The target is the acyl carrier protein from Roseateles.

Target sequence: MSINNALREVLAETLAIDTERFVAGTPLLGAVPELDSMGVTALIIAMEQRFSIQIADEDVGAQILASMGSLENYVCARLSGWGNA

Starting minibinder sequence: SNHTPAGKLREIRRQMRVTDRKFRALLADGEAKGTMDDADFHRQFVPLFKEAKPLVAAEARVLAEN

Predicted starting complex, target first:
């Protein structure tokens, strides 16, 4: 399963929303009402479990949560090791 | 009382609402100023995430026990 499809599933399951039409430009933080302070926390935990990555608290911010694409890019970087630099 | 499961949830959820209010205020300010990708915004965002983590864990624990 692609990282994009897996991430859409994680969002849908965690926030109880329909993500079938989410694309790279789809805004998340500020645009998805379910993505409040508790929703962000639940999403981060679910992403760590689904992708077997560790997400530093300091990484959790508007930059990675801005859009579907920014969130996917973060996951891709963590899986490839490029995000550590 | 805050010692019962319902009382514990009520207190946890009260704190969650406080954190959510701060979160929404930060988002509204960042959107109005166009500063959500700014280092200052990030420095304000991370502590709210850290505040939310123990609340999510505490709620889950009380629900699992009851």
């Amino acid at each position: 399963m692609s990282i994009n499809n897996a991430l859409r599933e994680v969002l849908a399951e965690t926030l109880a929303i329909d993500t079938e039409r989410f694309v790279a430009g789809t805004p998340l933080l500020g645009a998805v009402p379910e993505l409040d302070s508790m929703g962000v926390t639940a999403l981060i935990i679910a992403m760590e479990q689904r992708f077997s990555i560790q997400i530093a608290d300091e990484d959790v911010g508007a930059q990675i949560l801005a859009s579907m694409g920014s969130l996917e890019n973060y996951v891709c970087a963590r899986l490839s090791g490029w995000g550590n630099a | 009382s805050n010692h019962t499961p319902a009382g514990k949830l009520r207190e946890i959820r009260r704190q969650m609402r406080v954190t959510d209010r701060k979160f929404r205020a930060l988002l509204a300010d960042g959107e109005a100023k166009g500063t959500m990708d700014d280092a200052d915004f990030h420095r304000q965002f991370v502590p709210l995430f850290k505040e939310a983590k123990p609340l999510v864990a505490a709620e889950a624990r009380v629900l699992a026990e009851n």

All structures and binding outcomes here are computed predictions, not measurements.

The first candidate, Asp20Pro + Asp37Asn + Phe49Lys, comes out far behind the starting design in the prediction. In the starting binder, Asp20 hydrogen-bonds to target Ser37, the backbone of Asp37 bonds to target Gln63, and Phe49 lies against target Val40, Thr41, Ile44, Asp57 and Val60. The mutant cannot be placed reliably. Proline may disturb the binder's first helix, and lysine may suit a largely nonpolar patch poorly, but their effects cannot be separated.

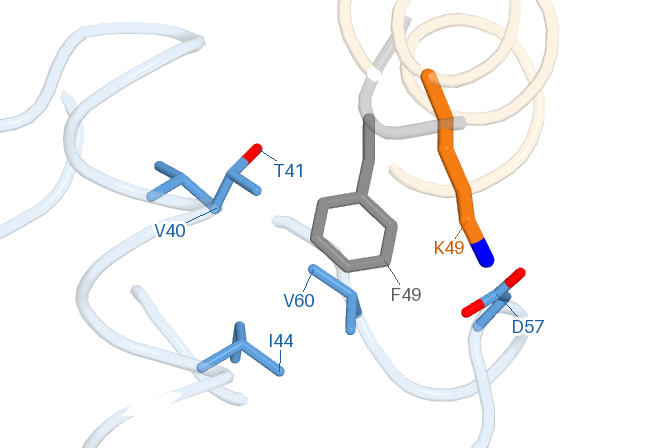
Phe49Lys is laid onto the earlier design's pose, with the old side chain gray, the new one orange and target Val40, Thr41, Ile44, Asp57 and Val60 blue. Each close-up shows one of several predicted models, with close polar atoms joined by dashes; a bond that most other predictions lack is treated as absent in the text.

With Asp20His alone, the modelled interaction gets much weaker than the starting design's, and no dependable pose emerges. The original aspartate bonds to both the side chain and backbone of target Ser37, an arrangement that a bulkier ring may be unable to reproduce.

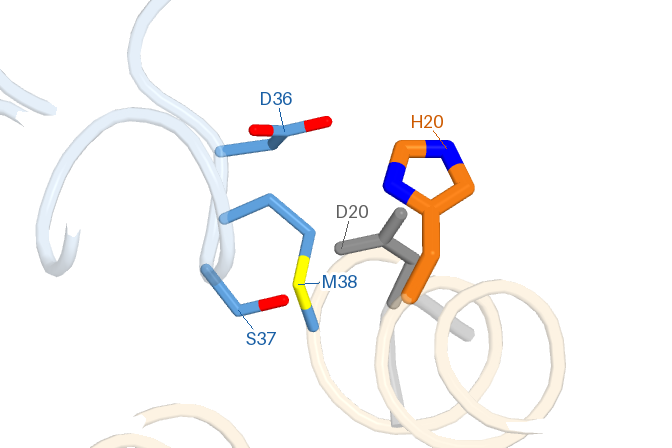
Asp20His is shown with target Asp36, Ser37 and Met38.

Glu31Lys + Ala52Met comes out ahead in the prediction. On the binder's first helix, Lys31 hydrogen-bonds to the backbone of target Gly30, which glutamate only grazed. On the second, Ala52 reached only target Met38, whereas methionine also covers Ser37 and Thr41. Either gain could outweigh the loss of binder Thr19's contact with target Met38 and Asp20's bond to the target Ser37 side chain. Both mutations are carried forward in the new running best.

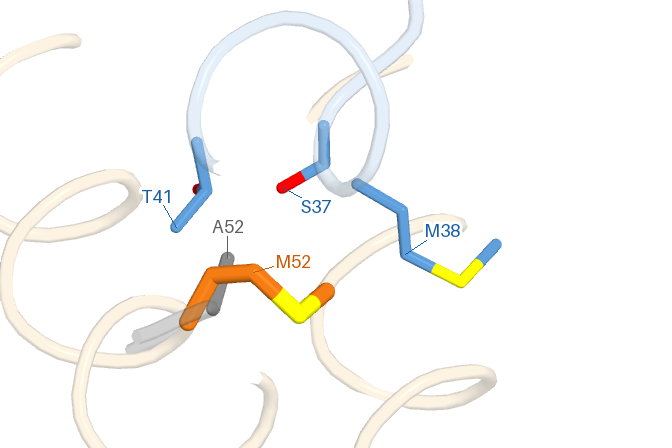
Ala52Met appears beside target Ser37, Met38 and Thr41.

Lys53Glu makes the modelled interaction much weaker. Lys53, on the binder's second helix, rests on target Thr41 and forms a salt bridge with target Asp57. Glutamate puts a negative charge beside that aspartate, probably turning attraction into repulsion. The neighboring bridge from binder Lys50 to target Glu58 also disappears.

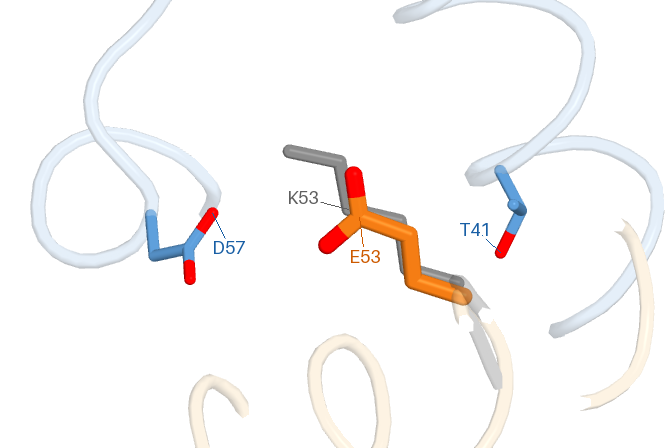
Lys53Glu is drawn with target Thr41 and Asp57.

The candidate Lys31Met + Phe49Trp + Lys53Tyr falls far behind the running best in the prediction. Binder Met31 touches target Gly30 without a hydrogen bond, and Trp49 keeps phenylalanine's partners. Binder Tyr53 lies against target Thr41 and Ile45 but cannot form the salt bridge to Asp57, and the bridge to target Glu58 goes too. Losing these charge pairs is a plausible cause, despite a new one between binder Arg24 and target Asp36.

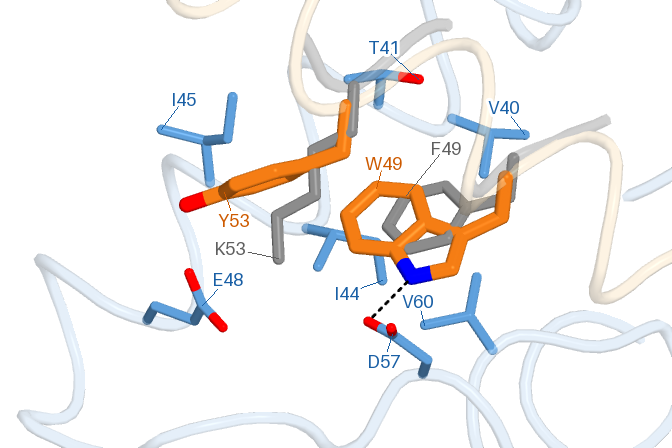
Phe49Trp + Lys53Tyr is shown among target residues including Thr41, Ile44, Ile45, Asp57 and Val60.

Asp20Tyr leaves the modelled interaction much weaker. The binder's aspartate sits against target Ser37 and bonds to its backbone, while the tyrosine variant has no trustworthy placement. As with histidine, the likely difficulty is a ring at a site suited to a compact polar group.

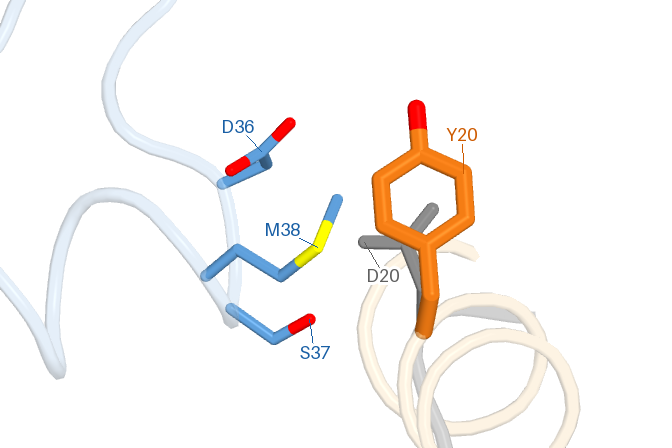
Asp20Tyr appears with target Asp36, Ser37 and Met38.

For Phe23Ala + Lys31Arg, the prediction is a much weaker interaction. Phe23, on the binder's first helix, covers target Asp36, Ser37 and Val40, while alanine reaches only Ser37. Since binder Arg31 preserves the bond to the target Gly30 backbone, the missing aromatic surface is the likelier cause.

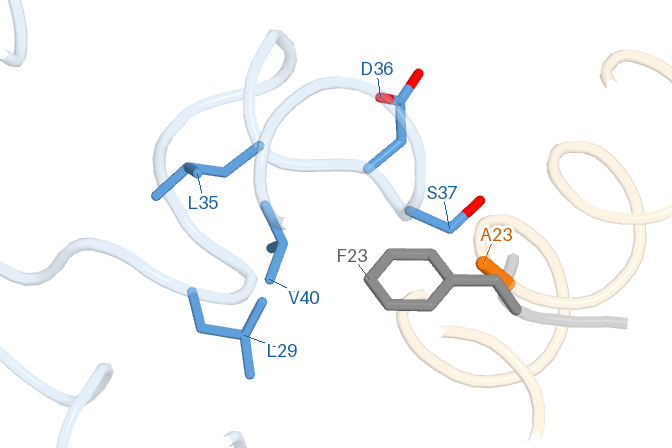
Phe23Ala is drawn with target Leu29, Leu35, Asp36, Ser37 and Val40.

Phe49Leu comes out behind in the prediction. From the binder's second helix, the ring spans target Thr41, Ile44, Asp57 and Val60, whereas leucine meets only Val40 and Val60. Both side chains are hydrophobic, which suggests that shape and reach matter here.

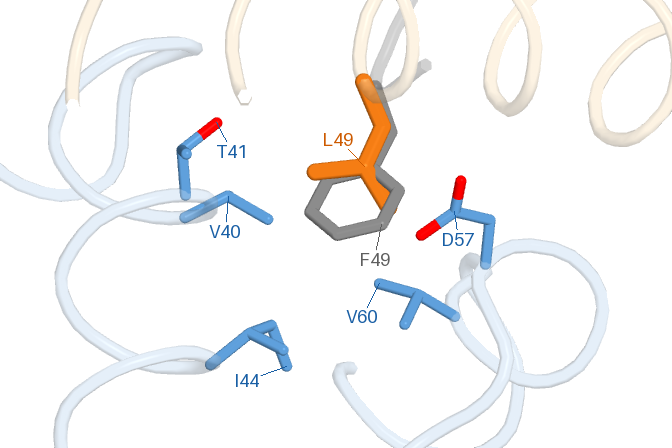
Phe49Leu faces target Val40, Thr41, Ile44, Asp57 and Val60.

With Val56Gln, the modelled interaction gets weaker. Valine, further along the binder's second helix, touches target Thr41. Glutamine hydrogen-bonds to that threonine and to the target Met38 backbone, while binder Met52 loses its own contact with the threonine. New hydrogen bonds need not be a net gain: they may fail to repay the cost of removing water from an amide and disturbing a neighbor.

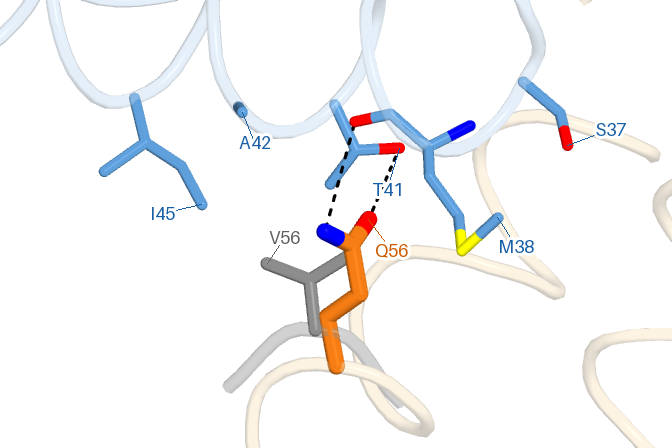
Val56Gln is shown with target residues including Met38, Thr41 and Ile45.

Asp20Asn + Lys31Glu + Met36Leu lands behind the running best in the prediction. Binder Asn20 gains a hydrogen bond to target Asp36, but binder Glu31 gives up the bond to target Gly30. In the binder's connecting loop, Leu36 only brushes target Leu29, against which methionine was seated. The losses may outweigh the gain, though this candidate cannot apportion the effect.

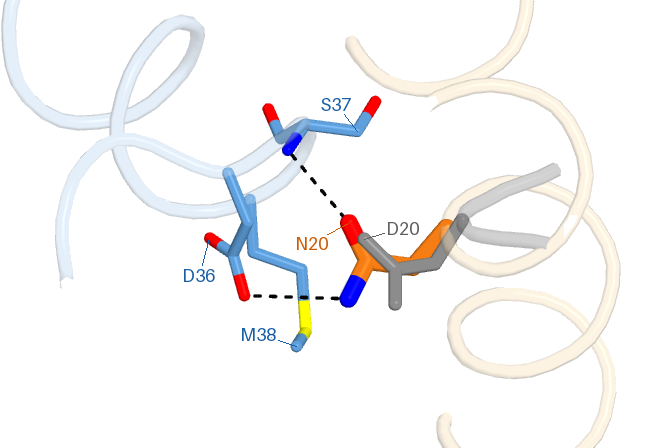
Asp20Asn is drawn beside target Asp36, Ser37 and Met38.

Thr4Ser + Met36Leu weakens the modelled interaction. Binder position 4 has no lasting contact with the target as either residue, while Leu36 again loosens the contact with target Leu29. This points toward methionine's longer reach being useful, although an indirect effect of Ser4 is not excluded.

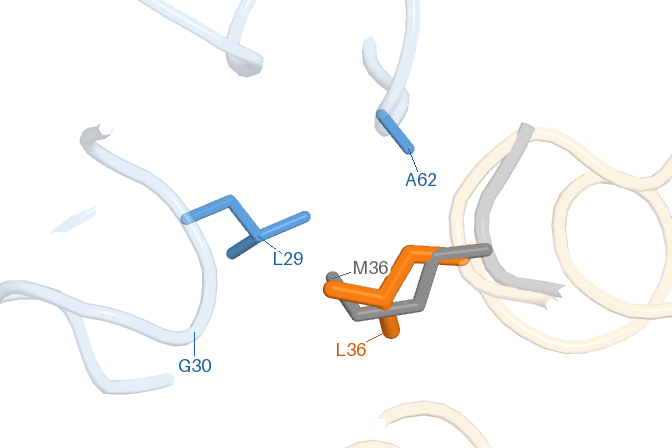
Met36Leu appears with target Leu29, Gly30 and Ala62.

The prediction puts Phe49Val behind the running best. Like leucine, valine touches target Val40 and Val60 and gives up the ring's contacts with Thr41, Ile44 and Asp57. Binder Lys50 also loses its salt bridge to target Glu58. A short, branched side chain seems to leave this patch underfilled.

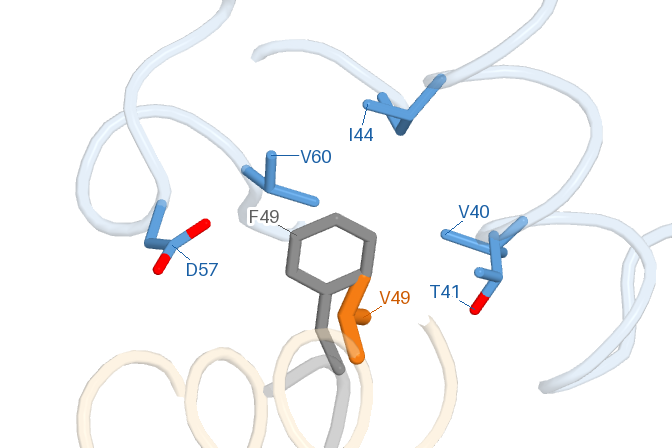
Phe49Val is shown against target Val40, Thr41, Ile44, Asp57 and Val60.

With Asp20Asn on its own, the modelled interaction gets stronger. The binder's aspartate held a negative charge close to target Asp36. Asparagine, similar in size but neutral, hydrogen-bonds to that residue, keeps the bond to the target Ser37 backbone and touches target Met38. Replacing repulsion with a hydrogen bond probably explains the gain, which Lys31Glu + Met36Leu apparently masked earlier. Asn20 joins Lys31 and Met52 in the running best.

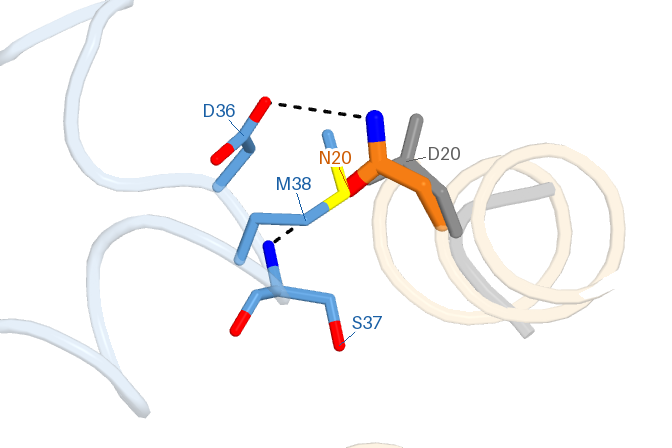
Asp20Asn is shown with target Asp36, Ser37 and Met38.

Asp37Gly + Pro47Ala + Phe49His comes out ahead in the prediction. Binder His49 keeps the phenylalanine ring's partners and adds a hydrogen bond to target Thr41. Binder Gly37 only skims target Gln63, and Ala47 makes no persistent contact, though removing a proline may steady the second helix. Elsewhere, binder Phe23, Val46 and Val56 gain contacts with target Val40, Asp57 and Ile45, respectively, while binder Lys31 loses its hydrogen bond and Met36 loosens from target Leu29. No single mutation can take the credit, and all three enter the running best.

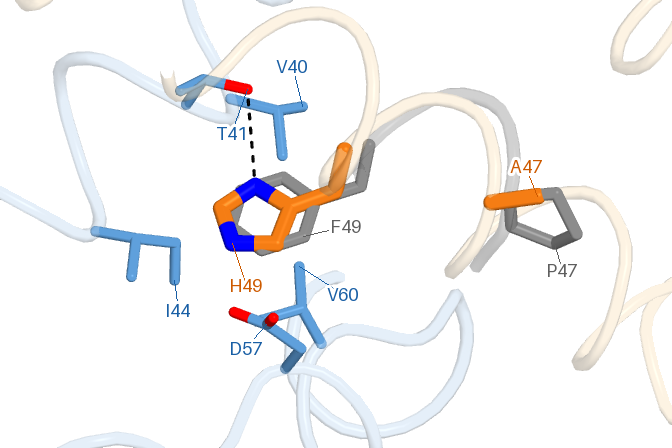
Pro47Ala + Phe49His is drawn with target Val40, Thr41, Ile44, Asp57 and Val60.

Gly37Leu + Met52His gives a much weaker modelled interaction. Leu37 settles against target Ala62 and Gln63 from the binder's loop. Binder His52 keeps methionine's contacts with target Ser37 and Met38 but misses Thr41, and binder His49 loses its hold on that threonine as well. The loss around target Thr41 may be responsible, although replacing a flexible loop glycine could also contribute.

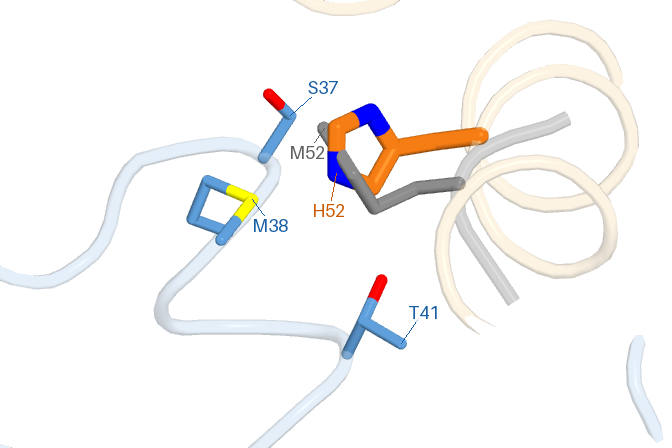
Met52His appears beside target Ser37, Met38 and Thr41.

Phe23Arg drops far behind in the prediction. The binder's phenylalanine now covers target Leu29, Asp36, Ser37 and Val40, of which arginine retains only Ser37. It forms no salt bridge with target Asp36, and binder Asn20 loses its bond to that residue. Despite the nearby negative charge, this site appears to need a broad nonpolar face.

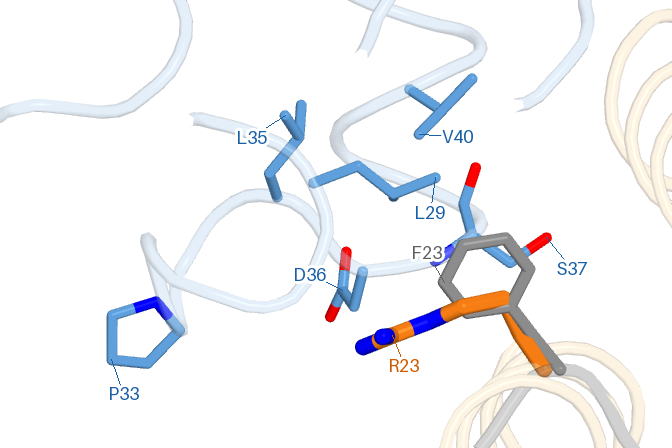
Phe23Arg is shown among target residues including Leu29, Asp36, Ser37 and Val40.

Thr19Arg leaves the modelled interaction essentially unchanged. From the binder's first helix, both side chains make only glancing contact with target Ser37, so the position probably contributes little. The running best keeps its threonine.

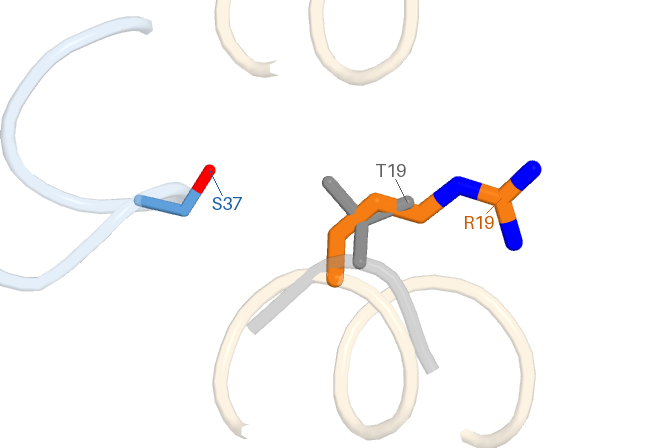
Thr19Arg is drawn next to target Ser37.

Met16Trp + Met52Trp comes out far behind in the prediction. Binder Trp16 touches target Met38 as methionine did. Binder Trp52 trades target Met38 for Val40 and hydrogen-bonds to Thr41 and the Ser37 backbone. Meanwhile, binder Asn20 loses its bond to target Asp36, and binder Phe45 and Val46 part from target Val40 and Asp57, respectively. The large rings may make their contacts by displacing their neighbors.

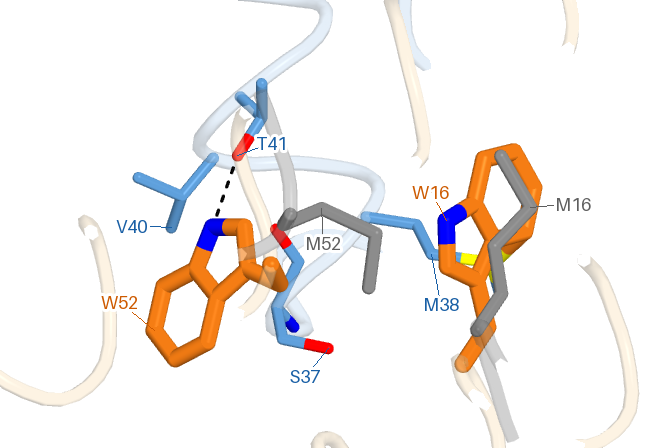
Met16Trp + Met52Trp appears with target Ser37, Met38, Val40 and Thr41.

With Met36Glu + Gly37Gln + His49Arg, the modelled interaction gets much weaker. The two loop positions hardly engage the target before or after. Binder Arg49 forms a salt bridge with target Asp57 and still touches Val60, but abandons Thr41 and Ile44. Binder Phe23 and Phe45 also lose target Val40. The charge pair seems a poor exchange for this packing, though the loop mutations may share the blame.

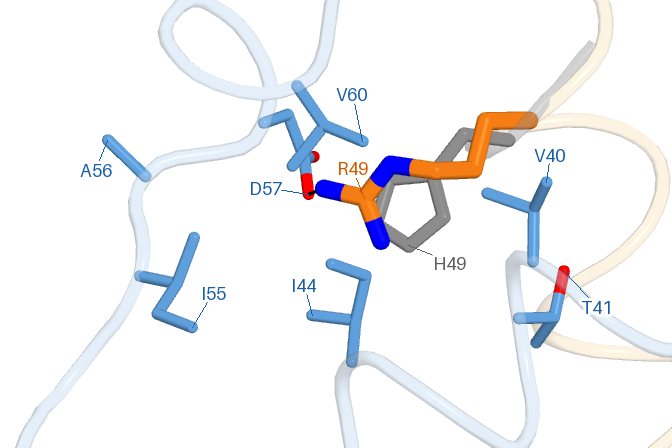
His49Arg is shown with target residues including Thr41, Ile44, Asp57 and Val60.

The best design overall carries Asp20Asn + Glu31Lys + Asp37Gly + Pro47Ala + Phe49His + Ala52Met and comes out far ahead of the start in the prediction, with a confidently modelled interface.

Final sequence: SNHTPAGKLREIRRQMRVTNRKFRALLADGKAKGTMGDADFHRQFVALHKEMKPLVAAEARVLAEN

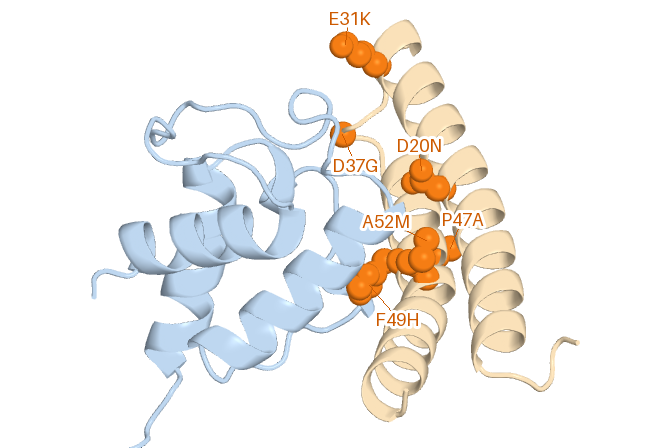
The whole final complex is shown with the target pale blue, the binder pale orange and the side chains that differ from the start as orange spheres.

The predictions favor a binder that covers the target's nonpolar surface with rings and meets the adjoining polar groups with well-fitted partners. Binder Phe23 covers target Leu29 and Val40, alongside Phe45, which was never varied and also reaches target Val60 and Leu65. At binder position 49, a medium-sized ring spanning target Thr41, Ile44, Asp57 and Val60 is preferred. Phenylalanine does better than leucine or valine, and histidine adds a hydrogen bond, although its benefit is seen only together with Gly37 and Ala47.

Around this center, the predictions favor a compact, neutral asparagine at binder position 20, facing target Asp36 and Ser37, and a positive lysine at binder position 53, facing target Asp57. A flexible methionine at binder position 52, introduced together with Lys31, fits over target Ser37, Met38 and Thr41, and nonpolar valine is preferred to glutamine at binder position 56.

The clearest things to avoid in the binder are rings at 20, arginine at 23, smaller aliphatic side chains at 49 and negative charge at 53. Combined mutations also cast doubt on alanine at 23, leucine at 36, long positive side chains at 49 and rings at 52. In these predictions, an added hydrogen bond or salt bridge seldom helps when it costs the packing around target Val40 and Thr41.